User: The target is Dscam2, a Down syndrome cell adhesion molecule-like protein from Entelegynae spiders, possibly just one domain of it. Where does my nanobody sit?

Target: MLLRGPKFTLEPPPKVQFSNSSGTAIPCAADGRPTPVITWMKNEGQVIQDILGLRHVRHDGSLVFSPFSPDEYRADIHAATYRCIATNSVGAIASRDINVRASK

Starting nanobody: EVQLVESGGGLVKPGGSLRLSCAASGFTFSWSWFAWFRQAPGKEREFVSKIFFANRIYYADSVKGRFTISRDNAKNSLYLQMNSLRAEDTAVYYCARADLRKGSELDIWGQGTLVTVSS

Expert: It covers target strands bearing V37, T39, M41, V47, R83, I85, T87 and G91 through A94, plus the loops around E44 and S89. Every structure and outcome here is predicted, not measured. Numbering runs sequentially along each chain, without an antibody scheme, and each candidate is compared with its parent, the best design so far.

User: For the nanobody's F52T and G103V variant, which way does binding move?

Expert: F52 in CDR2 rests on target T87, G91 and A92, while G103 in CDR3 grazes A92. Predicted binding deteriorates, so the parent stays. The candidate has no reliable pose. Threonine may cover that shallow patch less well than a ring, but either substitution could be responsible.

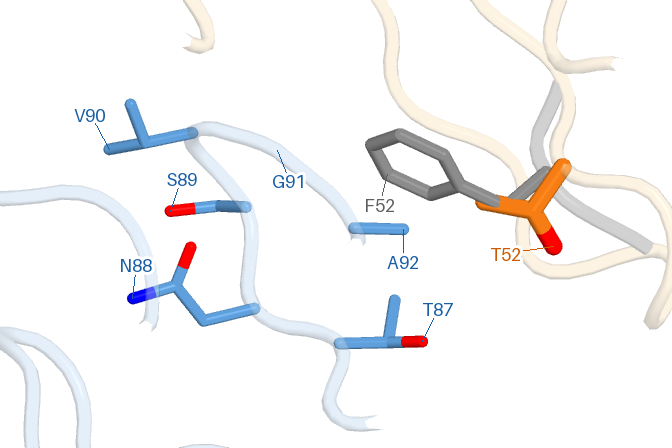
F52T is overlaid on the parent's pose, with the old side chain gray, the new one orange and target residues T87 through A92 blue. These views use one predicted model apiece and draw its polar contacts as dashes; only those that persist from model to model count as bonds in the text.

User: Could F53L cost the binder some of its grip?

Expert: F53 in CDR2 lies against the target's hydrophobic M41, V47 and I85. The modelled grip stays about as before, and the parent is kept. Leucine retains only M41, and binder L100 loses its backbone hydrogen bond to target A94. A smaller hydrophobic side chain apparently suffices here.

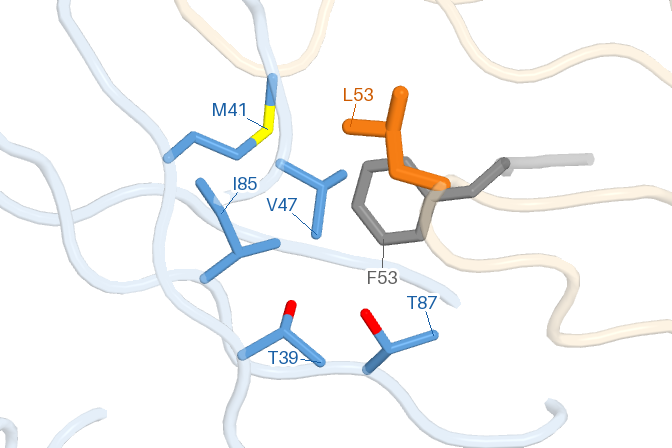
F53L is shown with target M41, V47 and I85.

User: Can you tell me whether R101D damages the interface?

Expert: R101 in CDR3 leans on target R83, a like charge. Binding is predicted to hold, and the substitution is not carried forward. Aspartate forms a salt bridge with R83 and packing grows elsewhere, while binder L100 loses its hydrogen bond to A94. The cost of stripping water from the charges may offset their attraction.

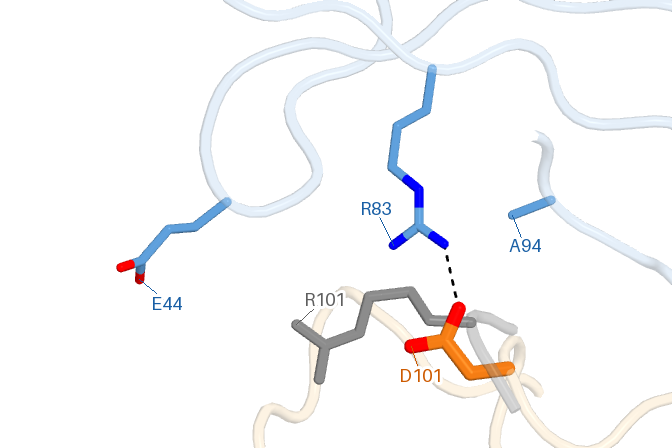
R101D is shown with target E44, R83 and A94.

User: What do R56I and S104T do to the strength of the complex?

Expert: R56 in CDR2 contacts target V37, and S104 in CDR3 just reaches A92 and I93. The pair is predicted to strengthen the complex, making this the new parent. I56 meets target T87, T104 meets V90 and G91, and binder W33 gains G91, although W31 lets go of N43 and G45. Compact branched side chains may fit these strands better, but the credit cannot be divided.

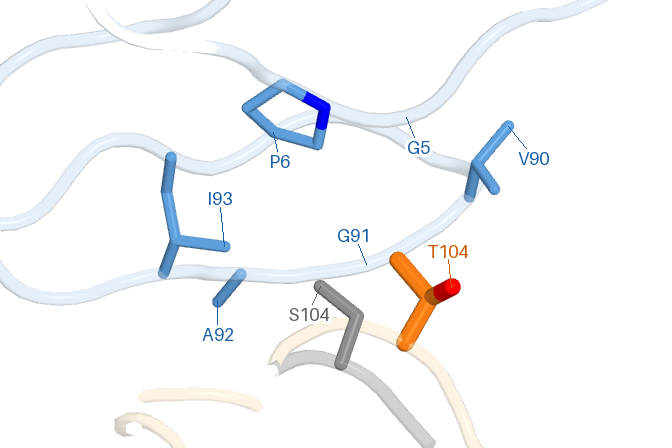
S104T is shown with target V90, G91, A92 and I93.

User: In which direction, if any, does K50D shift binding?

Expert: K50 in CDR2 hydrogen-bonds to the backbone of target S89 and V90. Computed binding deteriorates sharply, with no dependable pose, and the parent stays. Lysine probably donates to backbone carbonyls, which the shorter, negative aspartate cannot do and may repel.

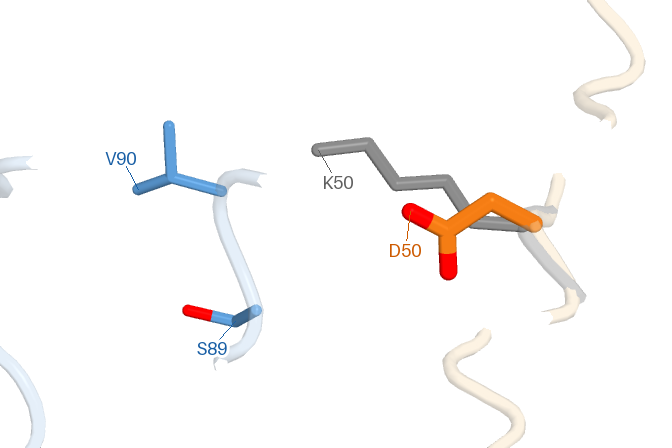
K50D is overlaid on the parent's pose beside target S89 and V90.

User: Might S30T loosen the binder's grip?

Expert: S30 in CDR1 hydrogen-bonds to the backbone of target E44. The expected grip is much the same, so serine remains. Threonine touches G45 instead, and binder R101 loses contact with R83. That hydrogen bond seems dispensable.

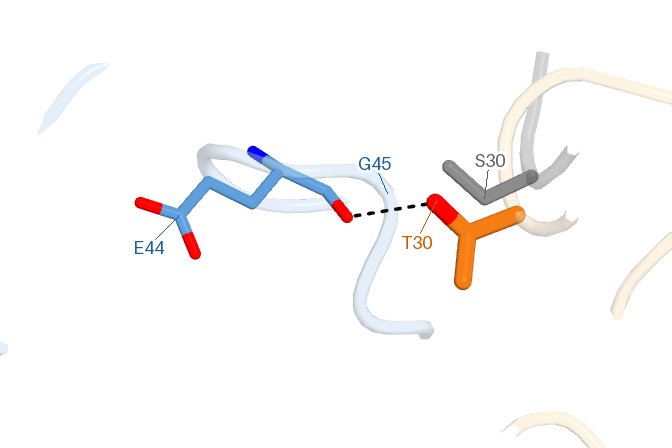
S30T is shown with target E44 and G45.

User: Would F53D harm the interface?

Expert: The parent's F53 still covers target M41, V47 and I85. Yes, binding is predicted to suffer, and phenylalanine stays. No trustworthy pose emerges. Since leucine is tolerated, the likely problem is placing a charge against a hydrophobic patch, more than losing the ring.

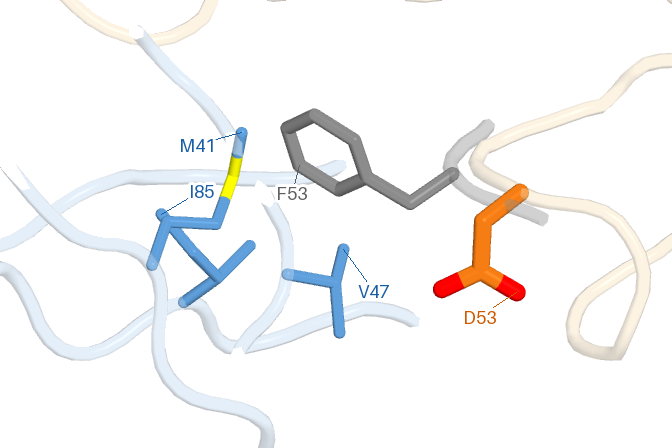
F53D is shown with target M41, V47 and I85.

User: How do S30R and Y58G together affect the strength of the complex?

Expert: S30 bonds to the target's E44 backbone, while Y58 in CDR2 lies along N88 and S89 and hydrogen-bonds to the S89 backbone. The modelled complex weakens greatly and lacks a convincing pose, so neither is kept. Glycine removes the whole tyrosine side chain, a plausible cause, though a bulky arginine could also contribute.

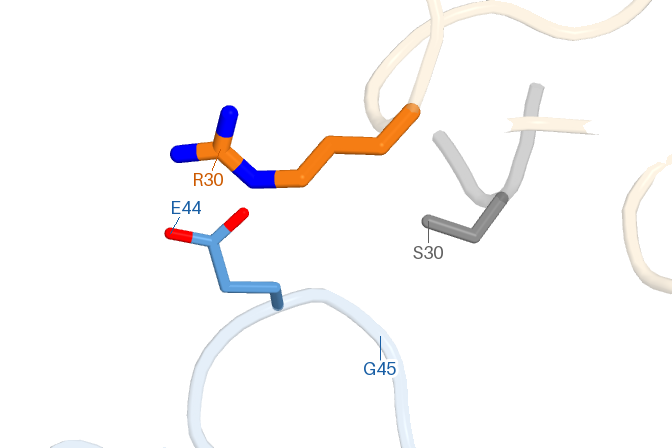
S30R is shown with target E44 and G45.

User: For L100I, what is the direction of any change in binding?

Expert: L100 in CDR3 sits against target I85, A92 and I93, and its backbone hydrogen-bonds to that of A94. Predicted binding improves, and this candidate becomes the parent. Isoleucine keeps that packing and lies against A94 without the hydrogen bond. Binder W33 loses G91, and F53 loses V47 and I85. Branching nearer the backbone may suit this hydrophobic stretch well enough to outweigh those losses.

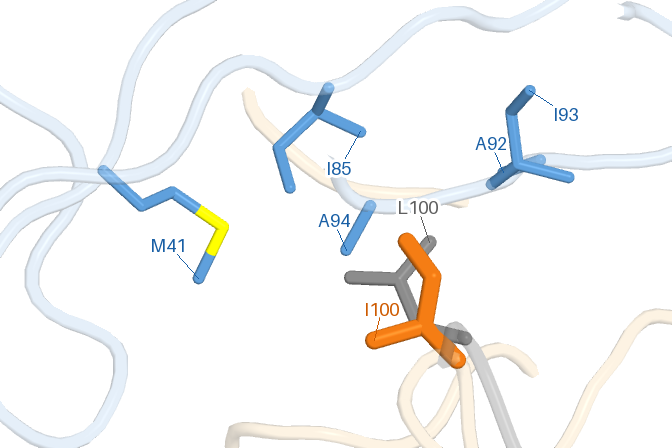
L100I is shown with target I85, A92, I93 and A94.

User: Could W31T with A54I cost some grip?

Expert: W31 in CDR1 spans target M41, E44, G45 and R83 and hydrogen-bonds to E44, while A54 in CDR2 touches T39. Yes, the predicted grip loosens drastically, leaving no credible pose, and the parent stands. Threonine probably cannot replace tryptophan's broad surface, and isoleucine may crowd T39, but the effects are not separated.

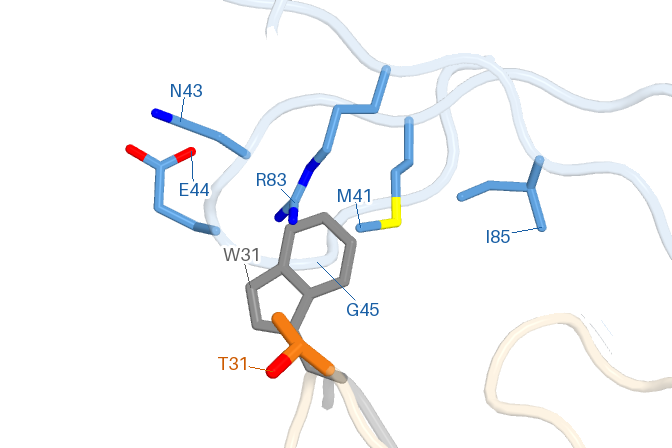
W31T is shown with target M41, E44, G45 and R83.

User: Can you say whether I100Y damages the interface?

Expert: I100 nestles among target I85, A92, I93 and A94. Yes, binding is expected to suffer, so isoleucine stays. Tyrosine keeps I85 and A92 and regains the A94 backbone bond, but gives up packing on I93 and A94. Binder R101 also sits close to the like-charged R83. Side-chain fit appears to matter more than that hydrogen bond.

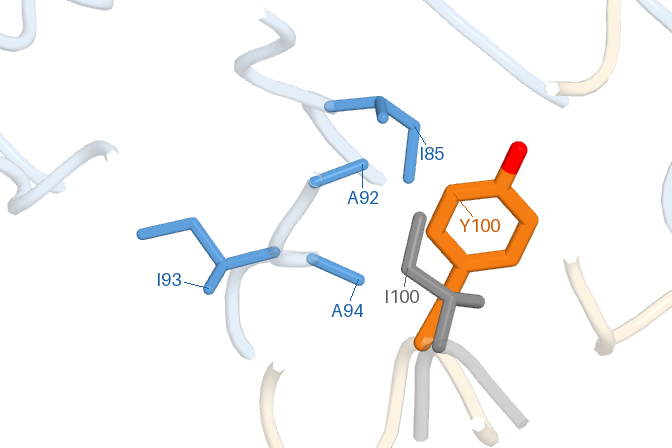
I100Y is shown with target I85, A92, I93 and A94.

User: What happens to the strength of the complex with W33P and Y58H?

Expert: W33 in CDR1 only skims target V90, G91 and A92, whereas Y58 contacts N88 and S89 and bonds to the S89 backbone. The complex is predicted to be much weaker, with no settled pose, and both are dropped. Proline could distort the binder's backbone, and histidine may fall short of tyrosine's hydrogen-bond partner. Either could explain the result.

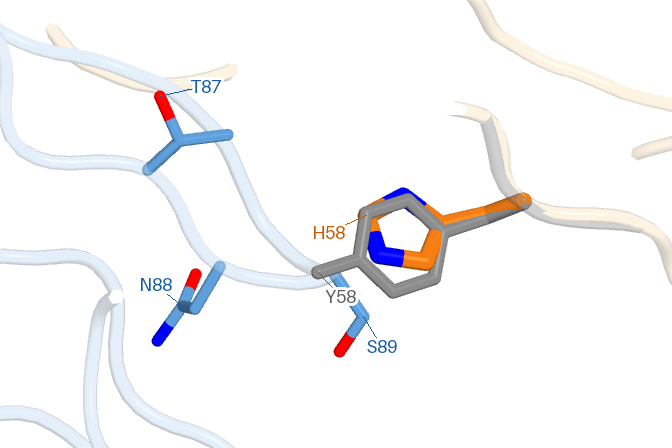
Y58H is overlaid on the parent's pose beside target T87, N88 and S89.

User: Which way does binding go with F52S?

Expert: F52 covers target T87, G91 and A92. Computed binding deteriorates severely, no reliable pose remains, and the parent is retained. This substitution isolates position 52 and agrees with the candidate containing F52T. Glycine and alanine leave the target surface shallow, probably suiting a flat ring far better than a small hydroxyl side chain.

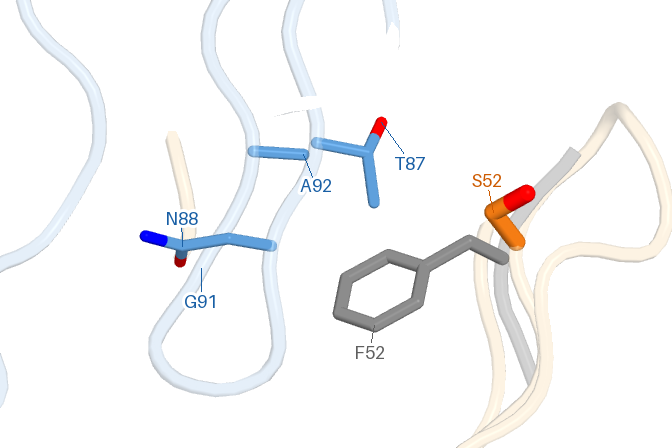
F52S is shown with target T87, N88, G91 and A92.

User: Could F53V and I100H reduce the binder's grip?

Expert: In this parent, F53 touches only target M41, and I100 contacts I85 and A92 through A94. Yes, the modelled grip loosens, so neither goes forward. Valine reaches M41 and I85. Histidine, like tyrosine, keeps I85 and A92 and makes the A94 backbone bond while losing I93. That resemblance points to position 100, though valine may share the blame, and binder S30 and W31 also lose contacts with E44.

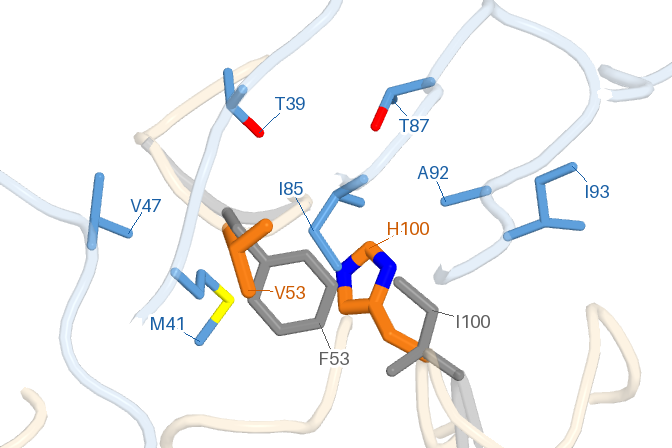
I100H and F53V are shown with target M41, V47, I85, A92 and I93.

User: Would R101F damage the interface?

Expert: R101 now only brushes target R83. No, it is predicted to benefit binding, and this becomes the parent. Phenylalanine lies against R83 and A94, while binder F53 gains A92 and W31 loses its packing on E44. Since aspartate's salt bridge brings no clear gain in an earlier parent, this spot may reward coverage over opposite charge, perhaps through a ring stacking on arginine.

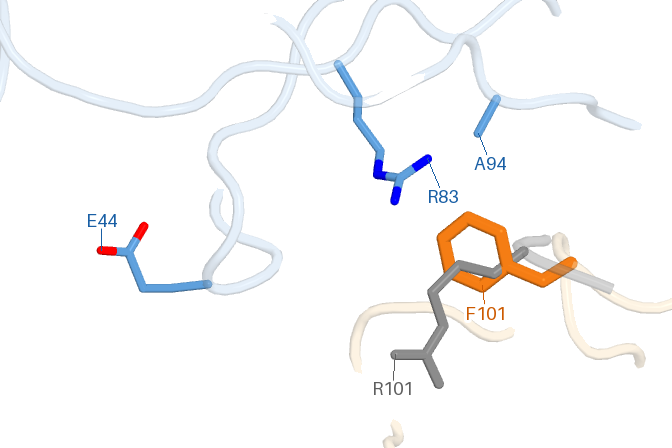
R101F is shown with target E44, R83 and A94.

User: What do W33D and I100K do to the complex's strength?

Expert: W33 lightly touches target G91 and A92, and I100 occupies the patch formed by I85 and A92 through A94. They weaken the predicted complex greatly, and the parent stays. There is no dependable pose to inspect. Burying charges on this nonpolar surface is probably costly, although neither substitution is tested alone.

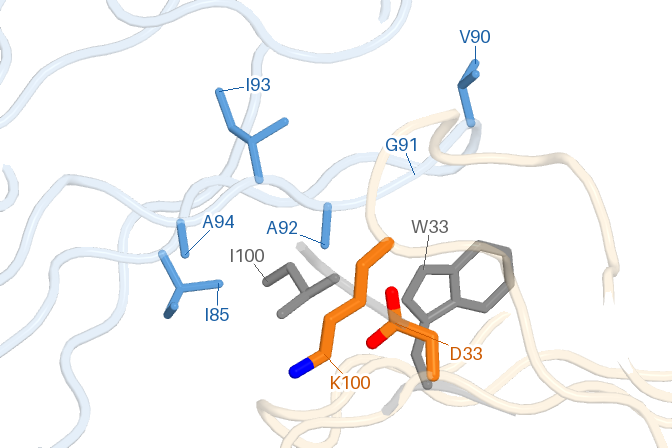
I100K and W33D are overlaid on the parent's pose beside target I85 and V90 through A94.

User: For I56N, does binding move up, down or not at all?

Expert: I56 bridges target V37 and T87. Predicted binding deteriorates steeply, so isoleucine is kept. Asparagine scarcely reaches T87, and despite some gains elsewhere, binder A54 loses T39 and Y58 loses N88. A polar amide seems a poor replacement for hydrophobic packing, which may also steady neighbouring CDR2 residues.

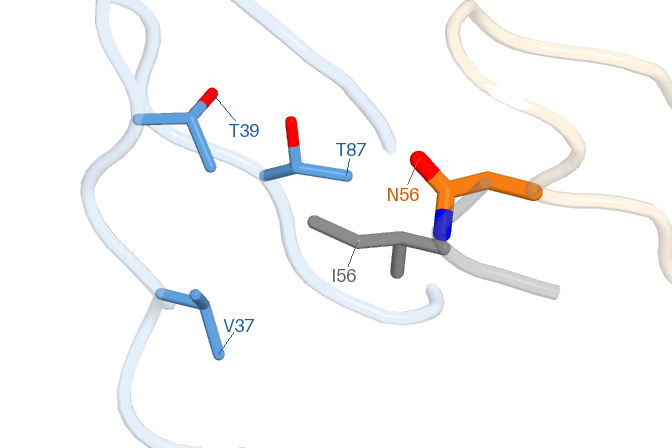
I56N is shown with target V37, T39 and T87.

User: Which design comes out best overall?

Expert: It is the candidate carrying R56I, L100I, R101F and S104T. Its predicted binding is far better than the starting nanobody's, and its interface is modelled with confidence.

Final nanobody: EVQLVESGGGLVKPGGSLRLSCAASGFTFSWSWFAWFRQAPGKEREFVSKIFFANIIYYADSVKGRFTISRDNAKNSLYLQMNSLRAEDTAVYYCARADIFKGTELDIWGQGTLVTVSS

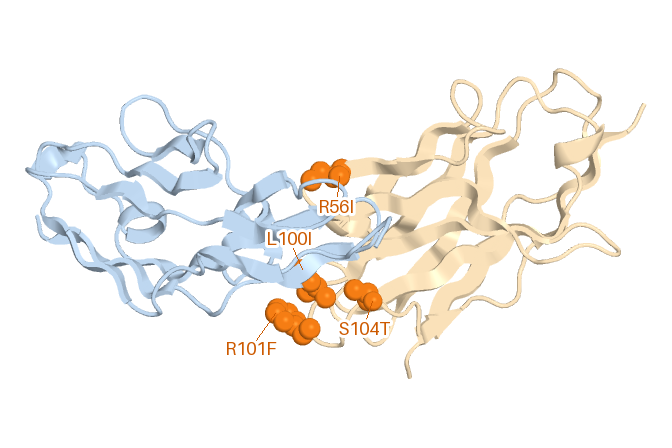
The whole complex is shown with the target pale blue, the binder pale orange and the side chains that differ from the start as orange spheres.

User: What does this target want from a binder?

Expert: The predictions favor well-fitted hydrophobic coverage of its strands. On the binder, that means a ring at 52 over target T87, G91 and A92, isoleucine at 56 against V37 and T87, isoleucine at 100 against I85 and A92 through A94, and phenylalanine at 101 beside R83. Binder position 53 accepts phenylalanine or leucine near target M41.

They also favor keeping binder K50 as a hydrogen-bond donor to the target's S89 loop. Binder W31 and Y58 look worth preserving, though that evidence comes from paired substitutions. Position 30 tolerates serine or threonine, and the separate value of T104 is unknown.

The predictions argue against small polar residues at binder positions 52 and 56, aspartate at 50 or 53, and tyrosine at 100, probably along with histidine and lysine there. An added salt bridge or backbone hydrogen bond does not by itself improve predicted binding, so neither appears worth sacrificing close packing to gain.